How does a small helical protein grip a surface made mostly of loops? This site, on a lipocalin-like domain-containing protein from Hymenobacter, mixed prolines, tyrosines and other nonpolar side chains with charged groups and exposed backbone. A binder had to cover the greasy parts without stranding polar atoms away from water.

Target sequence: MRTLLLTVLATGLLAACTPTAPDVSPEKTGTPPADDARLFGRMWLNSHESRPNETPTYRPENYTWTTPPQRYNMPIEGGDGFRLDADGKGAYIAPGIGTGPTTHPITWQRAEPGKSVFRLHVTDNSRPDMQLEVVSVDADRLTARYLP

Starting minibinder, 94 residues: NSEEESEDEEEEDEEELEYFISYIKRQAPINPSDATSEQRAEIEELLEKLKETLRKMNPEEYQEIIVKILRALFDNGDSQKFIEFLKKVLEENQ

Co-folded model of the target and the binder:
Amino acid sequence: MRTLLLTVLATGLLAACTPTAPDVSPEKTGTPPADDARLFGRMWLNSHESRPNETPTYRPENYTWTTPPQRYNMPIEGGDGFRLDADGKGAYIAPGIGTGPTTHPITWQRAEPGKSVFRLHVTDNSRPDMQLEVVSVDADRLTARYLP
Amino acid sequence: NSEEESEDEEEEDEEELEYFISYIKRQAPINPSDATSEQRAEIEELLEKLKETLRKMNPEEYQEIIVKILRALFDNGDSQKFIEFLKKVLEENQ
């Protein structure tokens, strides 16, 4: 009668192997996707209001200030900026020194589905491809950084 | 208390200088995209030395130097030329 016990154990092991698809996927924590309706179609300009080691803050180009907009008196003309359009086009703004900022047409795509990291291609070939991480987006405030 | 006020102004001046240096570091990947790992490390070292040199100046003096560095960064697409420029600035202000 000892052989019957071994058969029952083998059957139990097969049943335990059935649920291999984890129903607990790592959720997108720490950096949720940006709100696309707030992000897309707007020109975002570096406000220079973040501290040195904080993620840069951007404001819409039409943002109305009640006080001086920047924390630091930067000796540059304009800040860097960007616009991402929902159709995969947009713009990159390079800051200017004595000549004003320059605007460059871009195309973009998400680096990974469901993440707020965008690969930017500057279509006039004036600059190499860039990666932009959008960390947060609110109605009139966005934080983002370029990845090396 | 005047010591606390002086400490607050000195802290704000140091934070502003730190911001300028940090901003220049953030622009380096975009402009000197041809930099090798060794050149990137040398730029970082030169910028830290420059920050210490500029900390000894009043804001009017170091802001003029910051403008020159920003012009060299944006007008100069060659990372080796940028390194040579930073070394020259350090020598002229030691």

All structures here were computer models, and every effect on binding was predicted from them, not measured. Each round mutated the best design so far, the incumbent.

In round 1, E15S was combined with two aspartate substitutions, and the resulting E15→S/S33→D/F74→D pushed predicted binding sharply downward. On binder helix 1, E15 had formed a salt bridge with target R51 and leaned on target P52 and Y72. The binder's loop residue S33 had rested against target P128, and its F74, on helix 3, against target P95. The variant could not be placed reliably. Aspartate is a poor substitute for an aromatic ring facing proline, but any of the mutations could have been responsible.

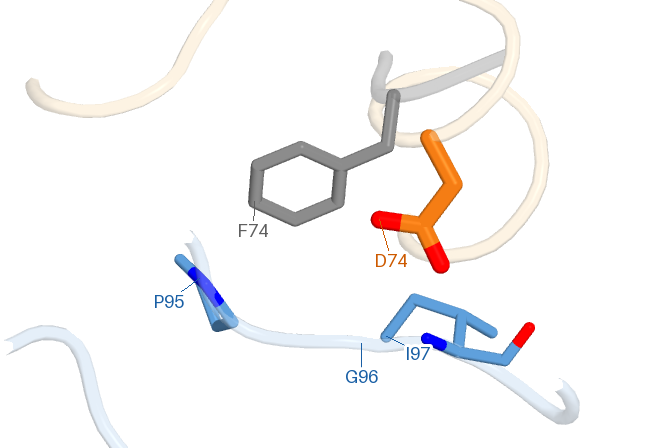
F74→D overlaid on the earlier pose near target P95, G96 and I97, with the old side chain gray, the new one orange and target residues blue. Here and below, any dashes link polar atoms that lie close in one sampled model; the text counts only contacts that most of the models share.

Round 2 built Y19→D/F20→Y/L70→Q from the unchanged starting design and gave a far weaker predicted binder. Binder Y19 had hydrogen-bonded to target H48 while nestling among P52, Y72 and M74. Binder F20 had covered target M74 and P75, and binder L70 had met target I76. No convincing pose emerged, plausibly because the mutations together made a nonpolar face too polar.

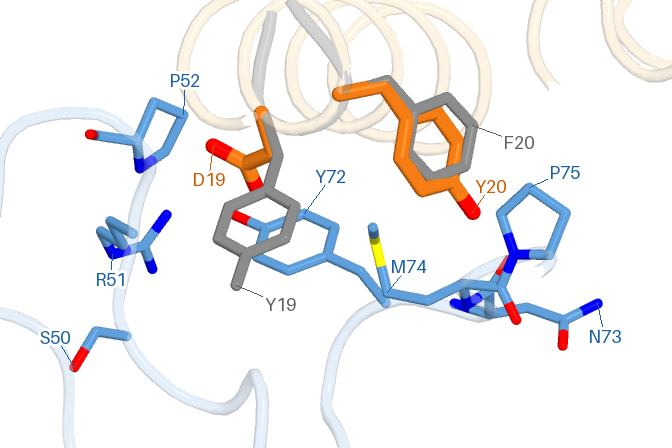
Y19→D/F20→Y overlaid on the earlier pose near target P52, Y72, M74 and P75.

Scoring placed round 3's Q63→R far above the incumbent in predicted binding, and the mutation was carried forward. On helix 3, both glutamine and arginine merely grazed target N73, so that contact did not explain the gain. Adding positive charge to a very acidic binder may have helped indirectly.

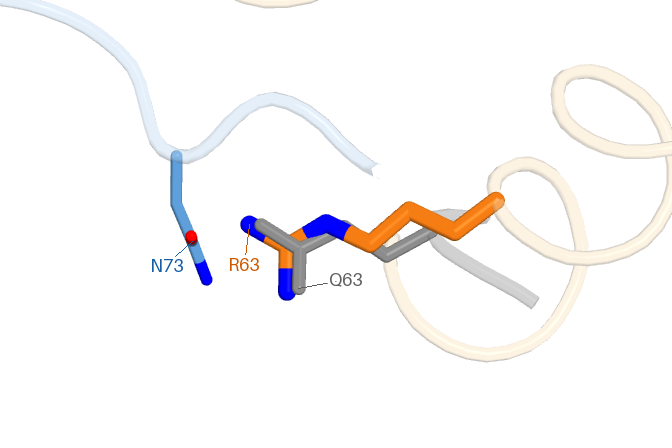
Q63→R beside target N73.

In round 4, A28→I drove modelled binding steeply down. This alanine, in the binder loop after helix 1, had touched target M130. Isoleucine found no lasting partner, and binder D34 lost target P128. The loop may have had no room for a bulkier, branched side chain.

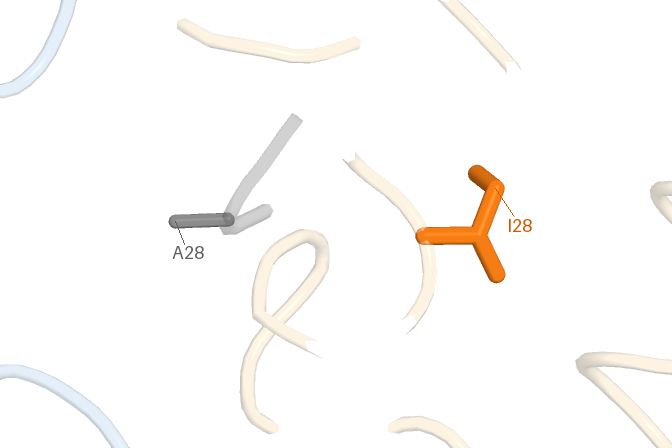
A28→I, with the old binder overlaid on the new pose.

The I30→V variant of round 5 was predicted to bind much more weakly. Valine reached target M130, where the incumbent's loop isoleucine had held no steady contact. Elsewhere, however, binder S22, Y23 and D34 came away from target P52, M74 and P128, respectively. Those losses may have outweighed the local gain.

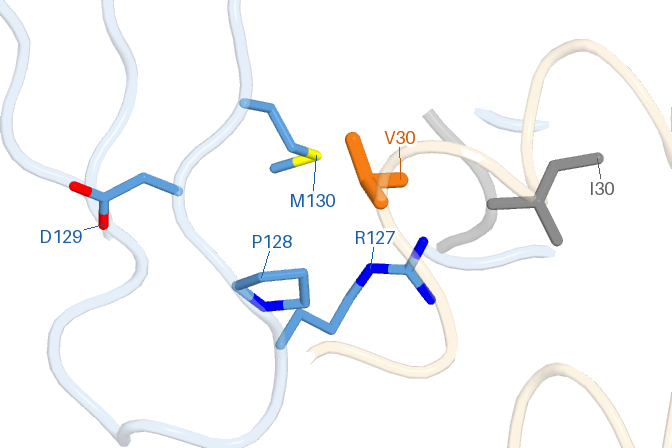
I30→V near target R127, P128, D129 and M130.

Round 6's N31→H landed far below the incumbent in the predictions. The loop asparagine had brushed target L147 and P148, whereas histidine brushed target R127 in a shifted pose. Binder Y23 and D34 lost their packing against target D80 and P128, and binder F74 lost a backbone hydrogen bond to target R127. The cost seemed to lie in that wider rearrangement.

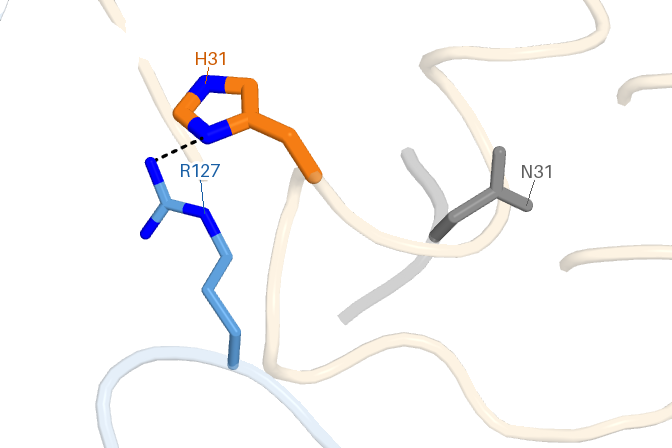
N31→H near target R127, with the old binder overlaid on the new pose.

N1→S, in round 7, sent computed binding sharply downward. Neither residue at the binder's N terminus engaged the target steadily. Binder Q27 gained a hydrogen bond to target Y92, while binder S22 and Y23 lost packing against target P52 and D80. These remote changes offered no clear reason for so large a drop.

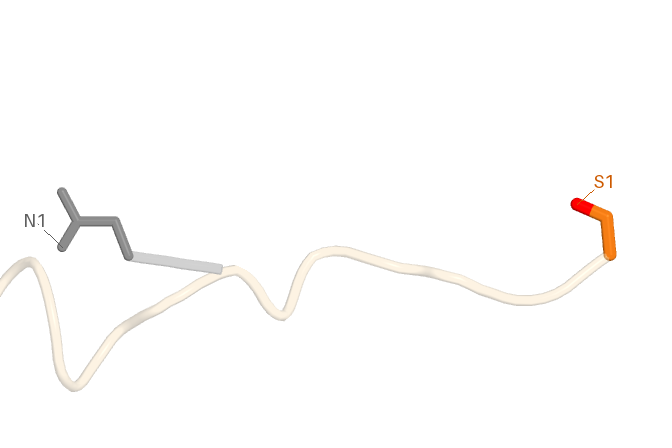
N1→S, with the old binder overlaid on the new pose.

Round 8 produced E15→S/Y19→F/N31→Q, a much weaker binder by prediction, with no dependable pose. Serine could not reproduce binder E15's salt bridge to target R51, and phenylalanine lacked the hydroxyl with which binder Y19 could bond to target H48. Binder N31 had only skimmed the target. Lost polar anchors were a reasonable suspect, though neither was tested alone.

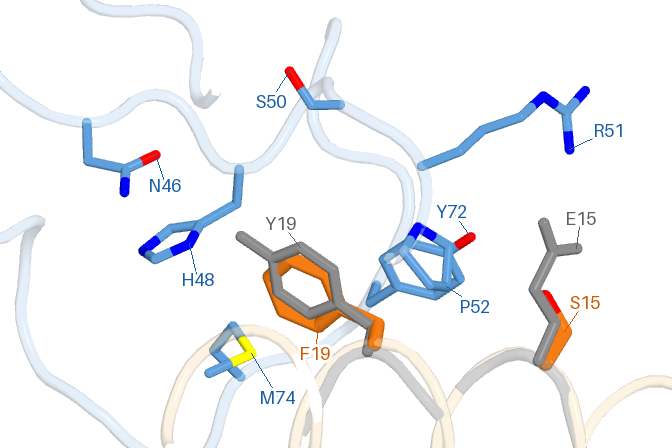
E15→S/Y19→F overlaid on the earlier pose near target H48, R51, P52, Y72 and M74.

In round 9, scoring put Q27→Y below the incumbent in expected binding. At the end of helix 1, glutamine had made glancing contact with target D80. Tyrosine hydrogen-bonded to D80 and packed against both it and target Y146, but binder F74's backbone bond to target R127 disappeared. The rigid ring may have fitted at the expense of contacts elsewhere.

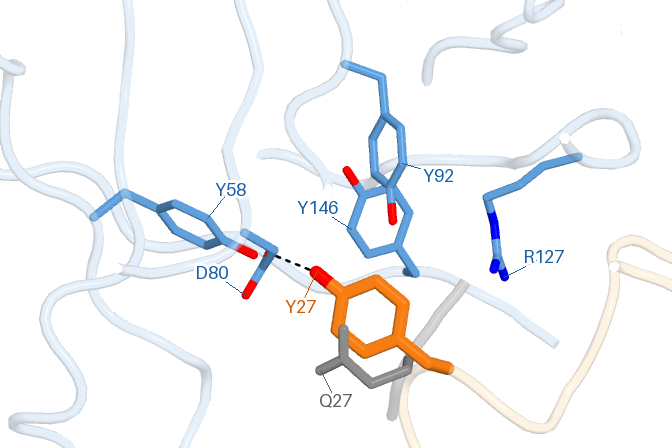
Q27→Y among target D80, Y92, R127 and Y146.

Round 10's Q27→M/I30→V/R71→K pushed predicted binding upward, and all three mutations joined R63 in the incumbent. Binder M27 settled against target D80, Y92 and Y146, and the backbones of binder M27 and A28 hydrogen-bonded to target R127. Binder P29 gained target P128, while binder V30 lightly touched P128 and D129. Binder K71 still packed against target I97 but lacked arginine's bond to its backbone. Binder D34 also let go of target P128, and binder F74 of target I97 and R127.

Flexible, sulfur-containing methionine suits aromatic neighbours, which made it an appealing explanation, but its effect was not isolated. I30→V had been harmful alone, so a mutation that lost by itself could still belong to a winning set.

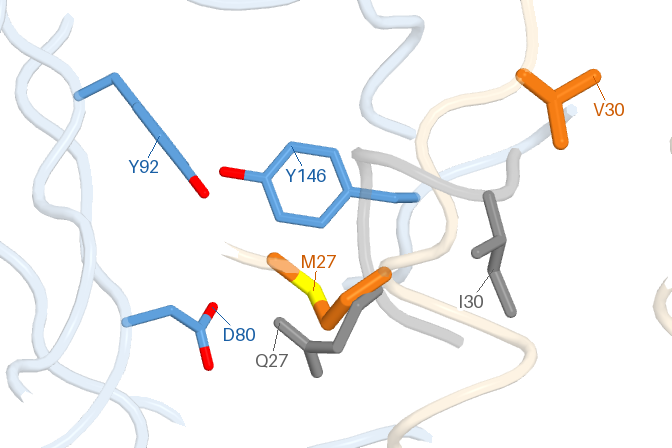
Q27→M/I30→V with target D80, Y92 and Y146.

Built from that new incumbent, round 11's D8→E/E16→V/D34→N was the weaker predicted binder. Binder position 8 stayed out of steady contact, V16 met target Y72 as glutamate had, and binder N34 picked up target P128. Meanwhile, binder A28 lost its bond to target R127, and binder P29 and R40 left target P128 and P148, perhaps a poor exchange overall.

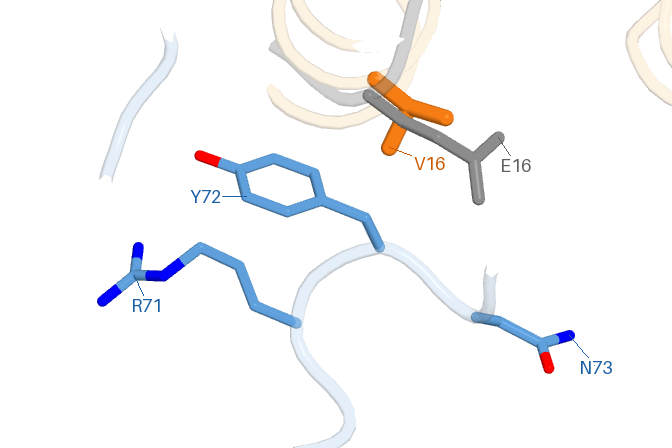
E16→V beside the target's R71, Y72 and N73.

P29→I ranked below the incumbent in round 12's predictions. The loop proline had rested on target P128, while isoleucine turned to target Y146 and L147. Binder F20, M27 and V30 gained target N73, P95 and M130, respectively. However, M27 lost target Y92 and its bond to R127, and binder Y23 lost packing against target D80. Proline's rigidity may have kept its neighbours aligned.

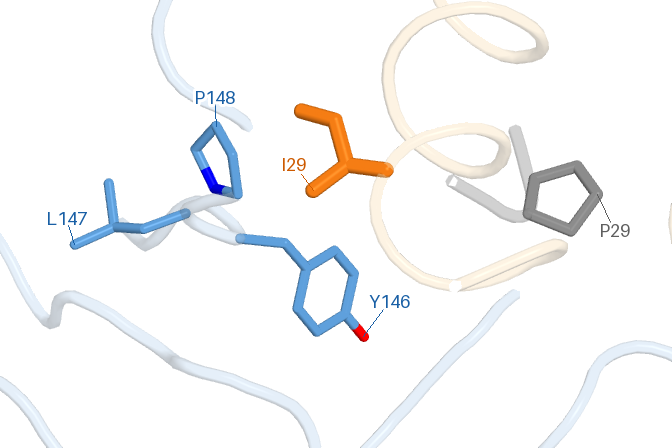
P29→I near target Y146, L147 and P148, with the old binder overlaid on the new pose.

In round 13, S33→G lowered modelled binding. Neither loop residue held on to the target, yet binder A28's backbone bond to target R127 vanished. Glycine allows extra backbone freedom and may have loosened the loop.

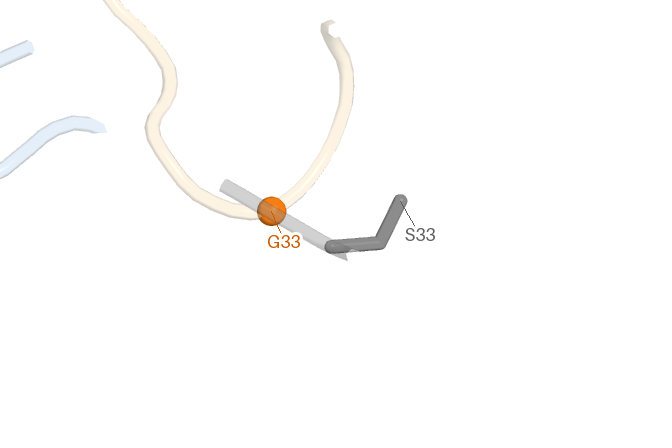
S33→G in the binder.

Round 14's E15→W/E16→Y/V67→F variant was expected to bind far more weakly. Binder E15 had paired with target R51, both glutamates had lain against target Y72, and binder V67 had met target P75. With large aromatic rings in their place, the pose became uncertain, possibly through crowding, loss of the salt bridge, or both.

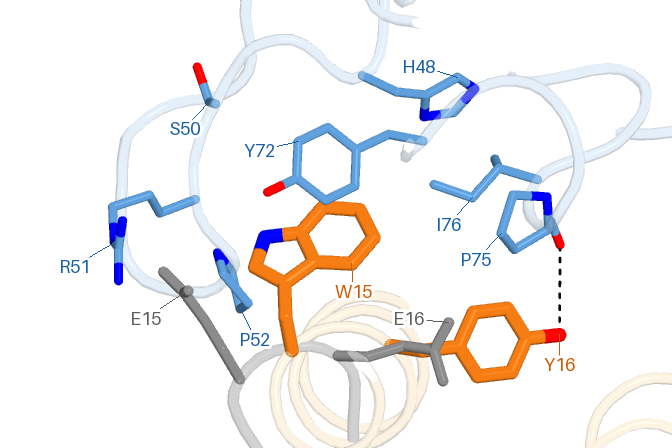
E15→W/E16→Y near target R51, P52, Y72 and P75.

Scoring left round 15's R26→Q about level with the incumbent in predicted binding, and it was not adopted. On helix 1, arginine had bonded to the backbone of target E54 and lain against P56. Glutamine instead packed against target R145 and Y146, bonding to the latter's backbone. Binder N31 gained target P128, and binder R63 gained packing and a backbone bond with target N73. The new contacts apparently compensated for the old.

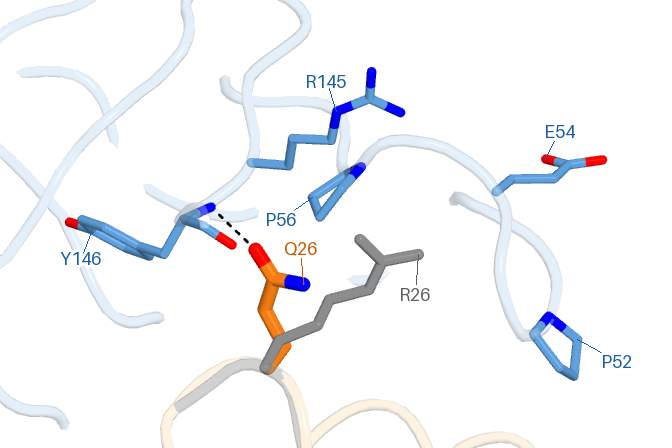
R26→Q with target E54, P56, R145 and Y146.

In round 16, M27→E pushed computed binding far downward. Methionine had sat against target D80, Y92 and Y146, whereas the glutamate variant had no trustworthy pose. A negative charge beside D80 probably brought repulsion, along with the cost of shedding water among aromatic rings.

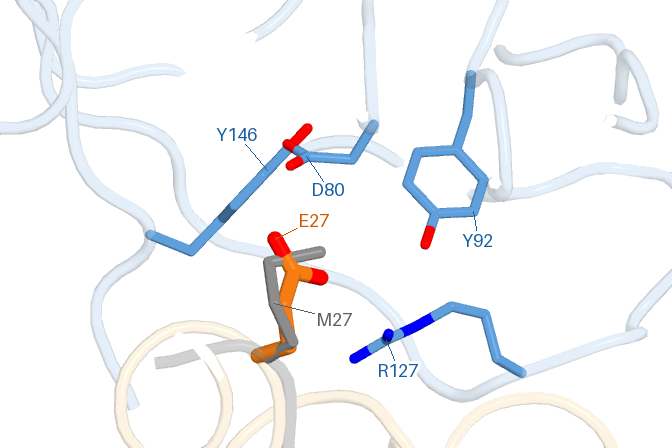
M27→E overlaid on the earlier pose near target D80, Y92, R127 and Y146.

The F20→Q/R26→K/R40→Y variant of round 17 was a much poorer predicted binder and could not be positioned with confidence. Binder F20 had covered target M74 and P75, binder R26 had reached target E54, and binder R40, on helix 2, had touched target P148. Losing the phenyl ring's nonpolar cover was one possible cause, inseparable here from the others.

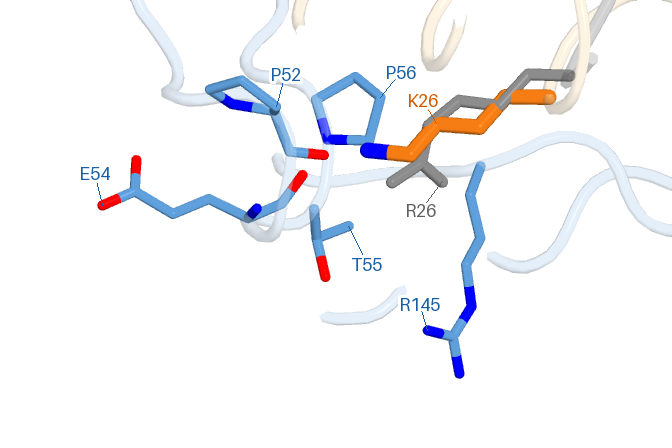
R26→K overlaid on the earlier pose near target P52, E54 and P56.

Round 18's Y23→N fell far below the incumbent in predicted binding. From helix 1, the tyrosine had packed against target H48 and D80 and hydrogen-bonded to D80. The variant yielded no reliable pose. Asparagine can also form hydrogen bonds, but it probably lacked the reach and broad surface to span those residues.

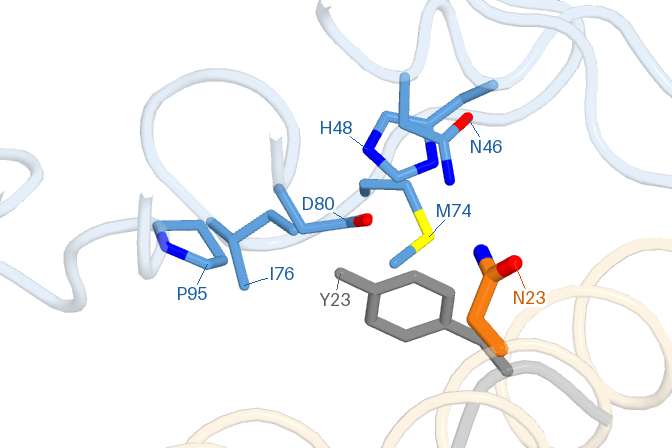
Y23→N overlaid on the earlier pose near target H48, M74, I76 and D80.

The best design overall came from round 10. It carried Q27→M/I30→V/Q63→R/R71→K, had a confidently modelled interface, and was predicted to bind far better than the start.

Final sequence: NSEEESEDEEEEDEEELEYFISYIKRMAPVNPSDATSEQRAEIEELLEKLKETLRKMNPEEYREIIVKILKALFDNGDSQKFIEFLKKVLEENQ

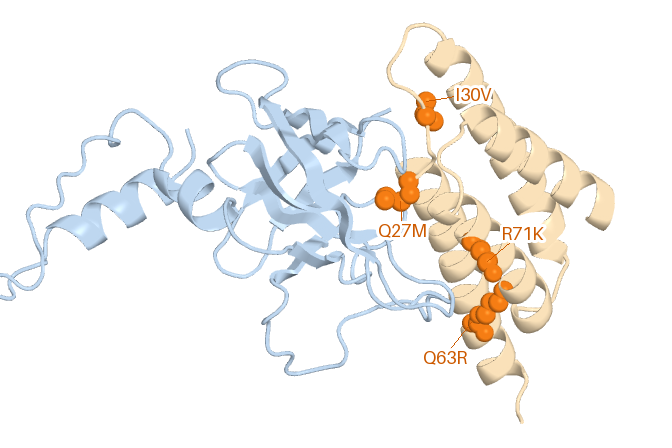
The whole final complex, with the target pale blue, the binder pale orange and side chains that differ from the start as orange spheres.

The predictions favored an interface carried largely by binder helix 1. The clearest preferences were a tyrosine at 23, spanning target H48 and D80, and a flexible, uncharged side chain at 27, where methionine met target D80, Y92 and Y146. Combined mutations also suggested keeping an acid at binder 15 for target R51, and aromatics at binder 19 and 20 for the patch around target M74. Binder position 26 accepted arginine or glutamine.

On helix 3, the predictions favored arginine at 63, for unclear reasons. The best design also kept nonpolar V67, L70 and F74 against target P75, I76 and P95, though none was tested alone. In the binder loop, small A28 and rigid P29 were preferred beside target R127 and P128. The changes to avoid were an acid facing target D80, short polar replacements for interface aromatics, and extra bulk or flexibility in that loop, even when a mutation brought new contacts of its own.